The target is phosphopantothenate--cysteine ligase 2 from Oryza sativa subsp. japonica.

Target sequence: MAADPTTGGGEAESFFRAAPPLRDQDRVAGDLADFVARHSGSGGGGRLAGVVCVTSGGTTVPLEQRCVRYIDNFSSGQRGAASTEYFLKAGYAVIFIYRRGSKQPYCRFLPEDSFLDLFELGEESDIQVPESHAAVVKTAIRNYRKAIDEGLLLKLPFTTIFEYLQLLQMVGTAMNCLGRQGMFYLAAAVSDFYVPWESMAKHKIESASGPLNMQLNQVPKMLFILRKQWAPSAFCVSFKLETDPDILLQKAEAALRKYGMNVVVANELANYKDVVVMVTSNGRTTVRRPSKEDDVEEQLIDLLVEMHSEHIMQLNQDVHKLT

Starting nanobody, numbered sequentially along the chain: EVQLVESGGGVVQPGGSLRLSCAASGFTFSRYALYWYRQAAGIERELIASIYRGGSTNYVDSVKGRFTISRDNSENTMYLQMNSLRAEDTGLYYCATPYWTKGKYEDYWGQGTLVTVSS

Predicted structure:
């Protein structure tokens, strides 16, 4: 017997119908269309290795329509920001769907609580970067400006689960025309439950009323919809994070089969910066950074790019048709 | 049917070397990643080395620089060259491959080959 919230088009349709409108939807749709059109086409001679949608940071679930209180699925966005840098280095164009305030590509060195330490006042009150940081800052600016100016990086911000899923639907649909050249790298921490927009109080909930009782609906399983409807030919990578290492690989393997992912990256919360396990139909691959000064994402992205290249060539899919 | 058969284990002195082999059959060897695991007595199996279809390799820190994984797709055989062996390397060594077809994912294991490092 299968419990299946993901094949119920009614649940996903109800979610989107009930969601508040995405602010700037027309501008986002135009930017996506231009970005995808720019990067559609065959490779060769300075052409792209692929196009990837990276999701990063964590979603919130608002509790009131006009209040700041919410349930937060926290993620710093480190994984997505670092991975975007390595995808860009590998010759990908990147659509970066990110939580406002999370770590950003090329800006990961910025201190969370001491941003002004990167600056000093010089002569005549000119703003300067101290010599100790100058090389790092110059490199970051150069890399960022290149990515933006060459049209290789499109950044789409979100805060709420409603914004996130509306953006994912738009990007998934827009990237469908790329076929196998599209990749989804779904590193965002996405809420499992939400309060339907029309069921929320419009204003701040008063604490003096005693215990708060709420009904939460399950968020539709959008990984399944993405794989089945929006971009069925794309190479899809998802993430599984657990605190219990004994069940982590079991859950990652189950997710691979349940959603038809090409790769599920398994992480343990205690050491996710040091080691990940890639779970594929071809096996399990442990990726470790060589030292604490290195990013685990460097080798992870190298391996994903290799696997995606094989996916683009369609050799494995043609074998399945013959059997 | 998928079969994996390890060989090359034995008794060796500390600082010595062994080369393990894993002969594979029943699947298209060149399309799959391959793994070496080891299991000391009373401990869970530990992934120690991996090799992917494109030839990329990965190792756990405790064996880096001492062990080398390789594959020969023409002979359907994977190898583990183990140098500078230590007493802590004693255990059963397994080769493994995940095999996935028609949406079904299964791990396949060999029977293991024993490596004993003792003076």
């Amino acid at each position: 017997m299968a419990a299946d919230p993901t094949t119920g088009g009614g649940e996903a349709e109800s979610f989107f119908r009930a969601a508040p409108p995405l602010r700037d939807q027309d501008r986002v749709a135009g930017d996506l269309a231009d970005f995808v059109a720019r990067h559609s086409g065959s490779g060769g001679g300075g052409r792209l290795a692929g196009v990837v949608c990276v999701t990063s940071g964590g979603t919130t679930v608002p509790l009131e329509q006009r209040c700041v209180r919410y349930i937060d699925n926290f993620s710093s966005g480190q994984r997505g920001a670092a991975s975007t840098e390595y995808f860009l280095k590998a010759g990908y164009a990147v659509i970066f769907i990110y939580r406002r305030g999370s770590k950003q590509p090329y800006c990961r060195f910025l201190p969370e609580d001491s941003f002004l330490d990167l600056f000093e006042l010089g002569e005549e009150s000119d703003i300067q970067v101290p010599e100790s940081h100058a090389a790092v800052v110059k490199t970051a600016i150069r890399n960022y400006r290149k990515a933006i100016d060459e049209g290789l990086l499109l950044k789409l911000p979100f805060t709420t689960i409603f914004e996130y899923l509306q953006l994912l639907q738009m990007v998934g649909t827009a990237m469908n025309c790329l076929g196998r050249q599209g990749m989804f790298y779904l590193a965002a921490a996405v809420s499992d439950f939400y309060v339907p927009w029309e069921s929320m109080a419009k204003h701040k909930i008063e604490s003096a009323s005693g215990p708060l009782n709420m009904q939460l609906n399950q968020v539709p399983k959008m990984l399944f919809i993405l794989r089945k409807q929006w971009a069925p030919s794309a190479f899809c990578v998802s993430f599984k994070l657990e605190t219990d290492p004994d069940i982590l690989l079991q859950k990652a393997e189950a997710a691979l089969r349940k959603y038809g992912m090409n790769v599920v990256v398994a992480n343990e919360l205690a050491n996710y910066k040091d080691v990940v396990v890639m779970v594929t139909s071809n096996g399990r691959t442990t990726v470790r950074r060589p030292s604490k000064e290195d990013d685990v994402e460097e080798q992870l992205i190298d391996l994903l790019v290799e696997m995606h290249s094989e996916h683009i060539m369609q050799l494995n899919q043609d074998v399945h048709k013959l059997t | 049917e998928v079969q994996l058969v390890e060989s090359g284990g034995g008794v060796v002195q500390p600082g010595g070397s062994l080369r393990l082999s894993c002969a594979a059959s029943g699947f298209t060897f060149s399309r799959y990643a391959l793994y070496w695991y080891r299991q000391a007595a009373g401990i869970e199996r530990e992934l120690i080395a991996s090799i992917y279809r494109g030839g990329s390799t990965n190792y756990v820190d405790s064996v880096k620089g001492r062990f080398t994984i390789s594959r020969d797709n023409s002979e359907n055989t994977m190898y583990l060259q183990m140098n500078s062996l230590r007493a802590e390397d004693t255990g059963l060594y397994y080769c493994a491959t995940p095999y996935w077809t028609k949406g079904k994912y299964e791990d396949y294991w060999g029977q293991g080959t024993l490596v004993t490092v003792s003076s």

All structures and binding outcomes here are computer predictions, not measurements.

If Pro98 to Leu and Lys102 to Ser, in the binder's CDR3, were the only differences from the starting design, would binding remain the same?

Result: Yes, it is predicted to remain just as poor. Neither design settles into a reliable position on the target, so contacts explain nothing here. The starting design remains the parent, on which the next candidate is built.

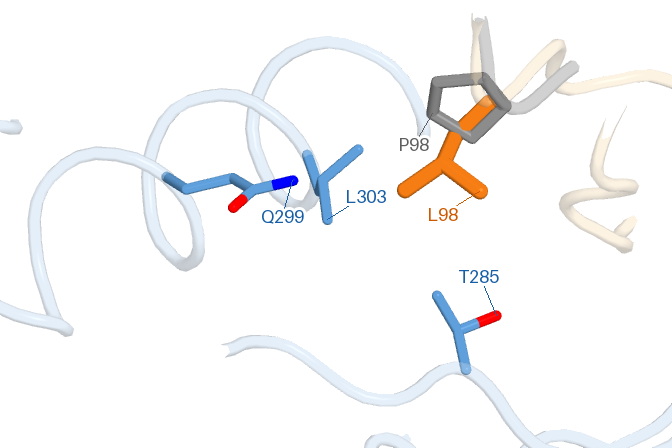
Pro98 to Leu, with the old binder overlaid on the new pose, the old side chain gray, the new one orange, and target Thr285, Gln299 and Leu303 blue. Each close-up shows one of several predicted models, with close polar atoms joined by dashes; a bond that most other predictions lack is treated as absent in the text.

Would Arg31 to Thr in CDR1, with Thr101 to Leu and Lys102 to Arg in CDR3, leave the nanobody binding any differently?

Result: No, predicted binding is equally poor. There is still no dependable placement, and the parent stays.

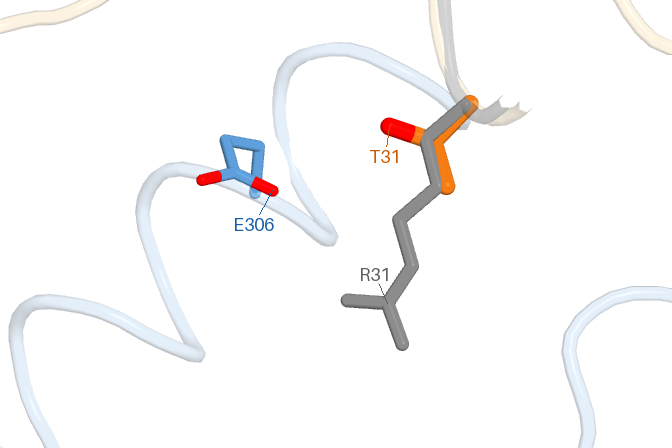
Arg31 to Thr, shown with target Glu306.

Does combining Arg31 to Thr, Thr101 to Leu, Lys102 to Ser and Tyr105 to Trp help or hurt?

Result: It helps predicted binding. The binder now settles against the target's helices. Its Trp105, in CDR3, lies against target Ala29, Leu32, Ala33, Met170, Thr173 and Ala174, and hydrogen bonds to Thr173 and the Met170 backbone. A broad indole ring with one hydrogen bond donor plausibly suits this mostly nonpolar patch.

Binder Thr31 only grazes target Asp26 and Gly30, while Leu101 and Ser102 make no lasting contact. That points to the tryptophan, though it is not tested alone. All four substitutions pass into the new parent.

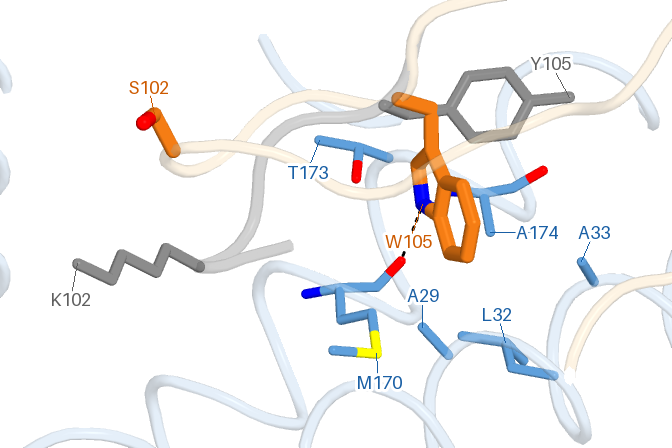
Tyr105 to Trp and Lys102 to Ser, with target Ala29, Leu32, Ala33, Met170, Thr173 and Ala174.

Do Trp105 to Tyr and Asp107 to Gln, both in CDR3, strengthen the binder's hold?

Result: No, predicted binding gets weaker. The candidate loses its defined placement and is dropped. Binder Asp107 has no stable contact to lose, so the smaller ring at 105 is the likelier cause.

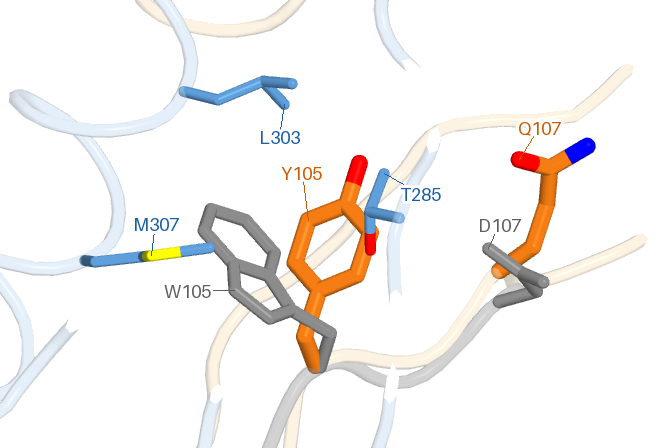
Trp105 to Tyr and Asp107 to Gln, with target Thr285, Leu303 and Met307.

Suppose the parent acquires Ser56 to Glu in CDR2, along with Trp105 to Tyr. Which way would binding move?

Result: Downward, the prediction says. In the parent, Ser56 hydrogen bonds to target Arg38. Glutamate could in principle pair with that arginine, but no trustworthy arrangement emerges to show it. The parent stays.

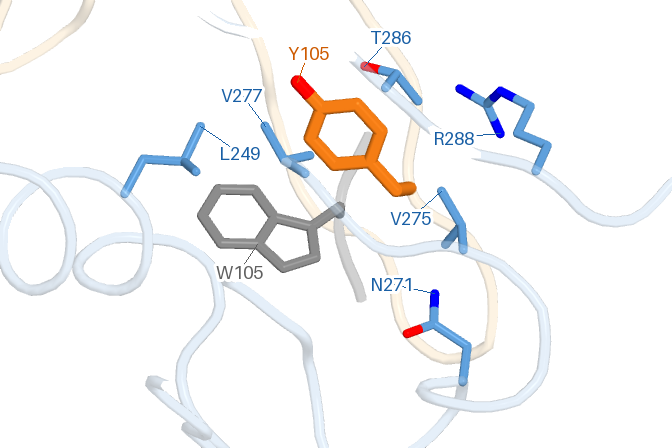
Trp105 to Tyr, with target Leu249, Asn271, Val275 and Val277.

If Ser56 to Asp and Trp105 to Tyr were the only differences from the parent, would binding remain the same?

Result: No, it is expected to decrease. The shorter acid also leaves the binder's position uncertain, and is not kept. Since both acidic candidates lack Trp105, we cannot blame the charge at 56.

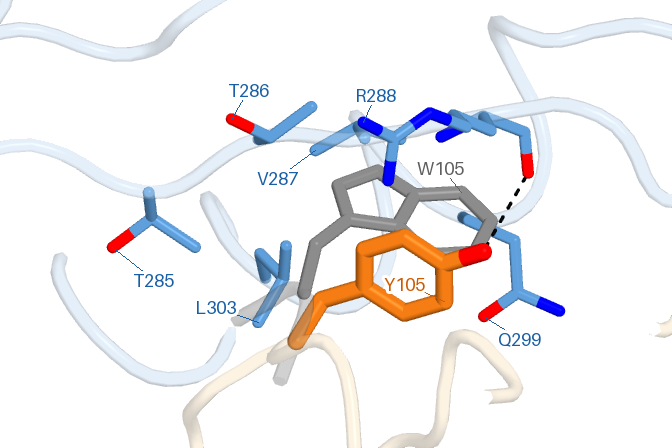
Trp105 to Tyr, with target Thr285, Val287, Arg288 and Leu303.

Would Ser56 to Glu, Trp105 to Tyr and Asp107 to Tyr make the nanobody bind any differently?

Result: Yes, more weakly, as modelled. Again there is no reliable placement, so an extra ring at 107 apparently cannot make up for the other changes. The parent is retained.

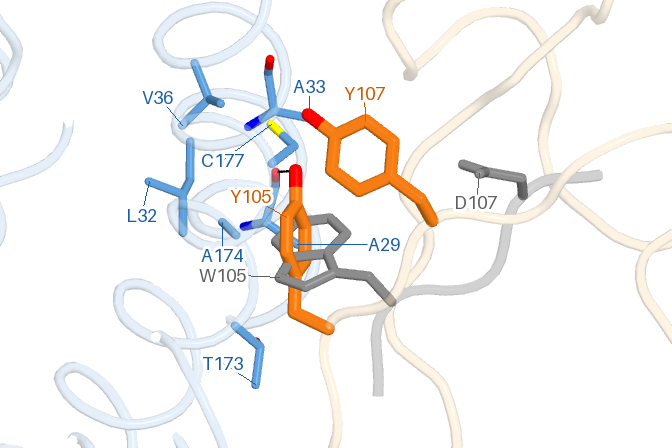
Trp105 to Tyr and Asp107 to Tyr, with target Leu32, Val36, Thr173 and Cys177.

Does Ala33 to Val, in the binder's CDR1, help or hurt?

Result: It helps predicted binding greatly. Where alanine only brushes target Asp34, valine rests against both Asp34 and Ala37. Hydrogen bonds also appear nearby, from the backbone and side chain of binder Thr28 to target Asp26, and from binder Tyr32 to that aspartate's backbone.

This substitution comes alone and earns the credit. Its two extra methyl groups probably fill a gap against the helix and seat the whole loop better. The candidate becomes the parent.

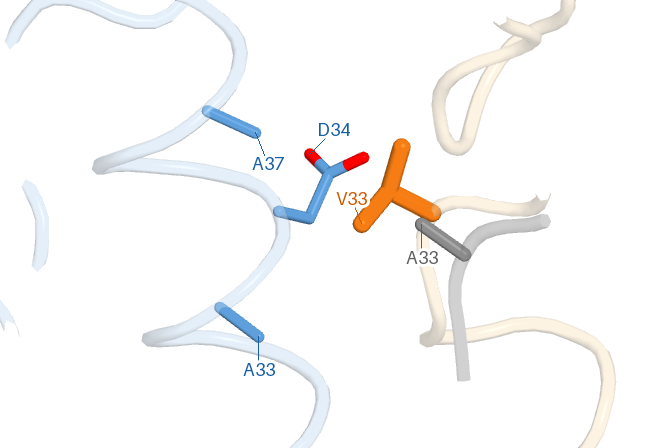
Binder Ala33 to Val, with target Ala33, Asp34 and Ala37.

Do Val33 to Gly and Trp105 to Tyr strengthen the binder's hold?

Result: No, computed binding gets far weaker. Gly33 makes a backbone hydrogen bond to target Asp34, but valine's packing and the three recently gained bonds to target Asp26 vanish. Tyr105 covers much of tryptophan's patch and bonds to the backbone of target Ala29, yet loses Thr173 and the bond to Met170.

New contacts from binder Tyr35 and Arg53 do not compensate. Both smaller side chains may contribute to the loss, and neither is kept.

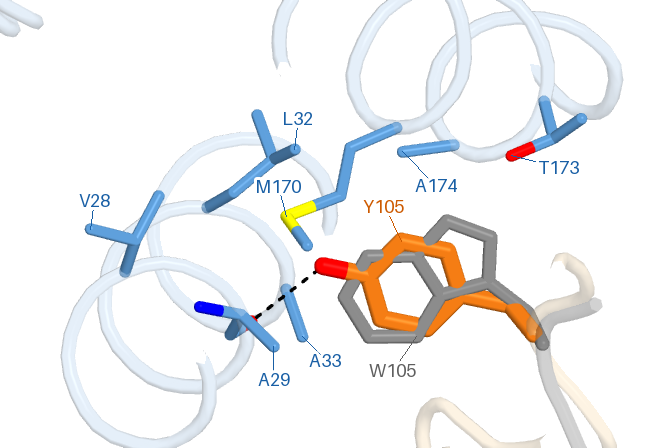
Trp105 to Tyr, with target Ala29, Leu32, Met170 and Thr173.

If the parent acquires Tyr32 to Asn in CDR1, which way would binding move?

Result: Downward, by prediction. Tyrosine lies along target Ala29 and Gly30 and hydrogen bonds to both the side chain and backbone of Asp26. Asparagine just skims Gly30, and seems too short to do either job.

The bonds from binder Thr28 to target Asp26 and from binder Ser56 to target Arg38 also go, although binder Val33 and Asn58 gain contacts. Tyr32 stays.

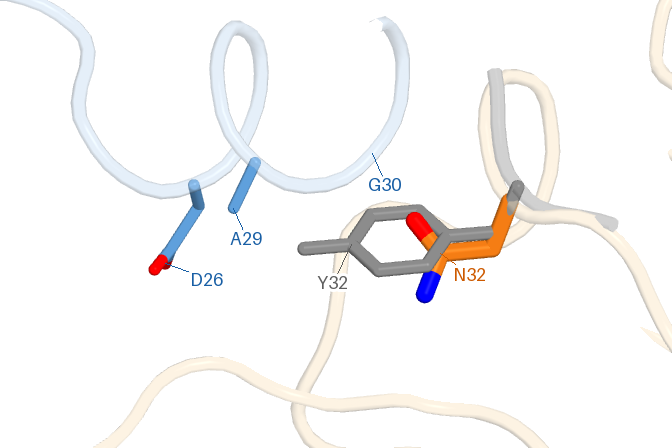
Tyr32 to Asn, with target Asp26, Ala29 and Gly30.

If Val33 to Ala, Trp105 to Tyr and Glu106 to Thr were the only changes, would binding remain the same?

Result: No, it is predicted to fall sharply. The candidate has no dependable placement and is set aside. Glu106, in CDR3, has no lasting target contact in the parent, so lost packing at 33 and 105 is the more plausible cause.

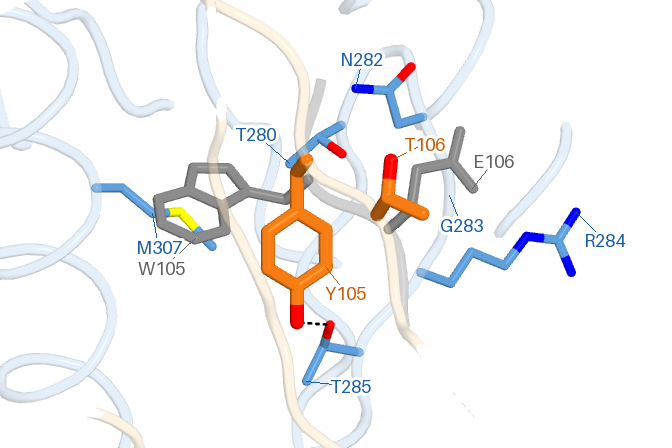
Trp105 to Tyr and Glu106 to Thr, with target Thr280, Arg284, Thr285 and Met307.

Would Ser30 to Asp in CDR1, with Val33 to Ala and Trp105 to Tyr, leave binding any different?

Result: Yes, far weaker in the prediction. Binder Ser30 has no steady partner on the target, yet the placement again becomes uncertain. The two substitutions shared with the previous candidate are the main suspects, and the parent stands.

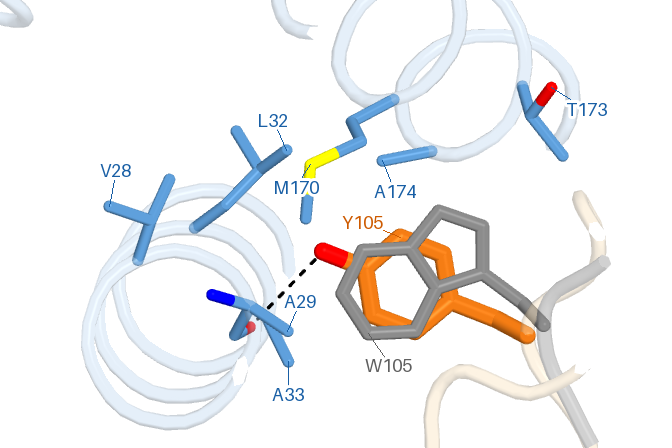
Trp105 to Tyr, with target Val28, Ala29, Leu32, Met170 and Thr173.

Does the combination of Thr31 to Arg, Gly54 to Glu and Leu101 to Lys help or hurt?

Result: It helps modelled binding. Arg31 keeps threonine's packing against target Gly30 and adds a salt bridge to target Asp31. In CDR2, where Gly54 has no regular contact, Glu54 forms a salt bridge to target Arg38, which loses its bond to binder Ser56. Lys101, like the leucine, does not engage the target.

Binder Arg31 also sits near target Arg27, and binder Glu54 near target Asp34. The bridges seem to outweigh these like-charge approaches, though no substitution is isolated. All three are carried forward.

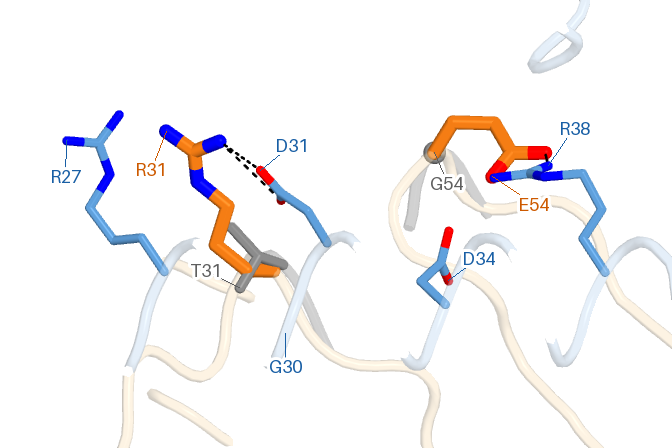
Thr31 to Arg and Gly54 to Glu, with target Arg27, Gly30, Asp31, Asp34 and Arg38.

Do Tyr35 to Ile in CDR1 and Tyr99 to His in CDR3 strengthen the hold?

Result: No, predicted binding weakens. The tyrosines lightly touch target Ala37 and Asp26, respectively, and their replacements lose those contacts. Meanwhile binder Tyr32 reaches target Ala33, and binder Ser56 regains target Arg38. These small shifts do not clearly explain the decline. The parent keeps both tyrosines.

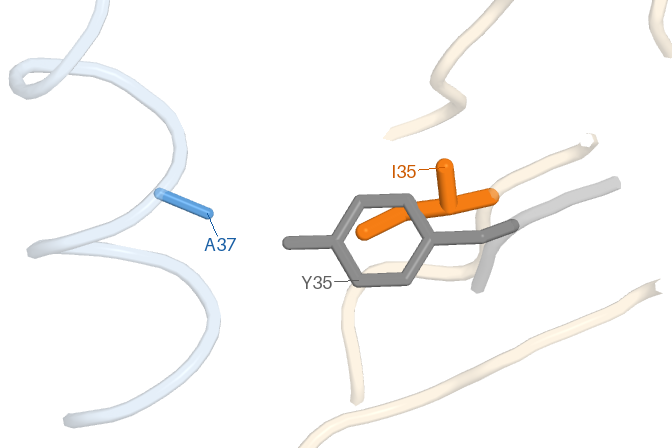
Tyr35 to Ile, with target Ala37.

Imagine the parent acquiring Ser30 to Asp, Lys101 to Thr and Trp105 to Tyr. Which way would binding move?

Result: Downward, as computed. Binder positions 30 and 101 make no sustained contact before or after. Tyr105 again bonds to the backbone of target Ala29 while giving up Thr173 and the bond to Met170. That exchange probably explains the loss, despite new packing of binder Trp100 against target Ala29. The parent stays.

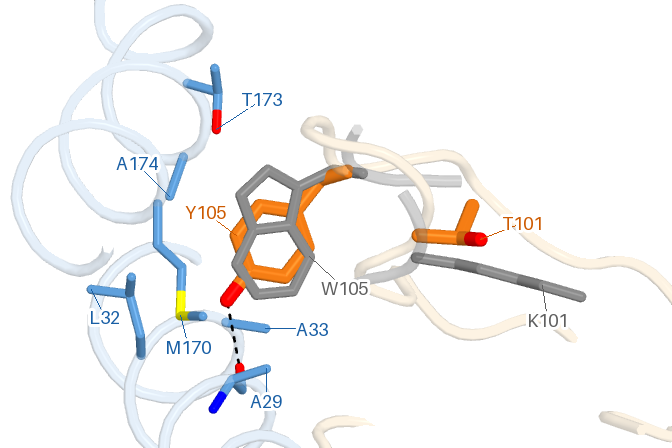
Trp105 to Tyr and Lys101 to Thr, with target Ala29, Leu32, Met170 and Thr173.

The best design overall carries Ala33 to Val, Gly54 to Glu, Thr101 to Lys, Lys102 to Ser and Tyr105 to Trp. It is predicted to bind far better than the start, through a confidently modelled interface.

Final sequence: EVQLVESGGGVVQPGGSLRLSCAASGFTFSRYVLYWYRQAAGIERELIASIYREGSTNYVDSVKGRFTISRDNSENTMYLQMNSLRAEDTGLYYCATPYWKSGKWEDYWGQGTLVTVSS

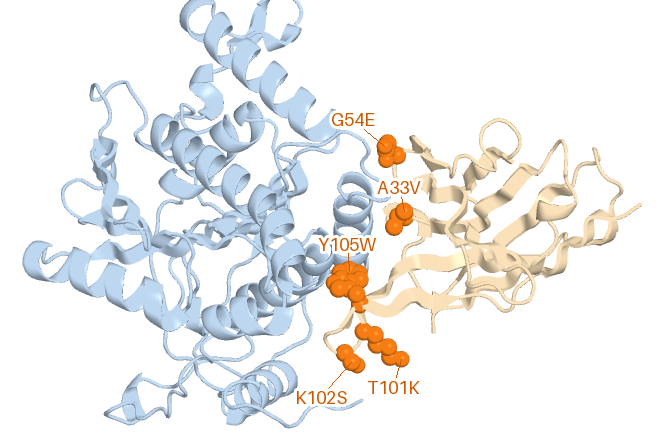
The final complex, with the target pale blue, the binder pale orange and side chains that differ from the start as orange spheres.

What, then, does this target want? The predictions favor tryptophan at binder position 105, spanning the patch around target Leu32, Met170 and Thr173, with binder Pro98 and Trp100 adding packing. They favor a compact, branched valine at 33 against target Asp34 and Ala37, and hydrogen bond donors at 28 and 32, threonine and tyrosine, facing target Asp26.

Along the charged stretch of that helix, they favor complementary charges: binder Arg31 and Arg53 for target Asp31, and binder Glu54 for target Arg38, with binder Tyr52 packed alongside. They disfavor shrinking binder position 32 or replacing Tyr35 and Tyr99 together. Every candidate that shrinks Val33 or Trp105 is also predicted to bind more weakly, though always with other substitutions present.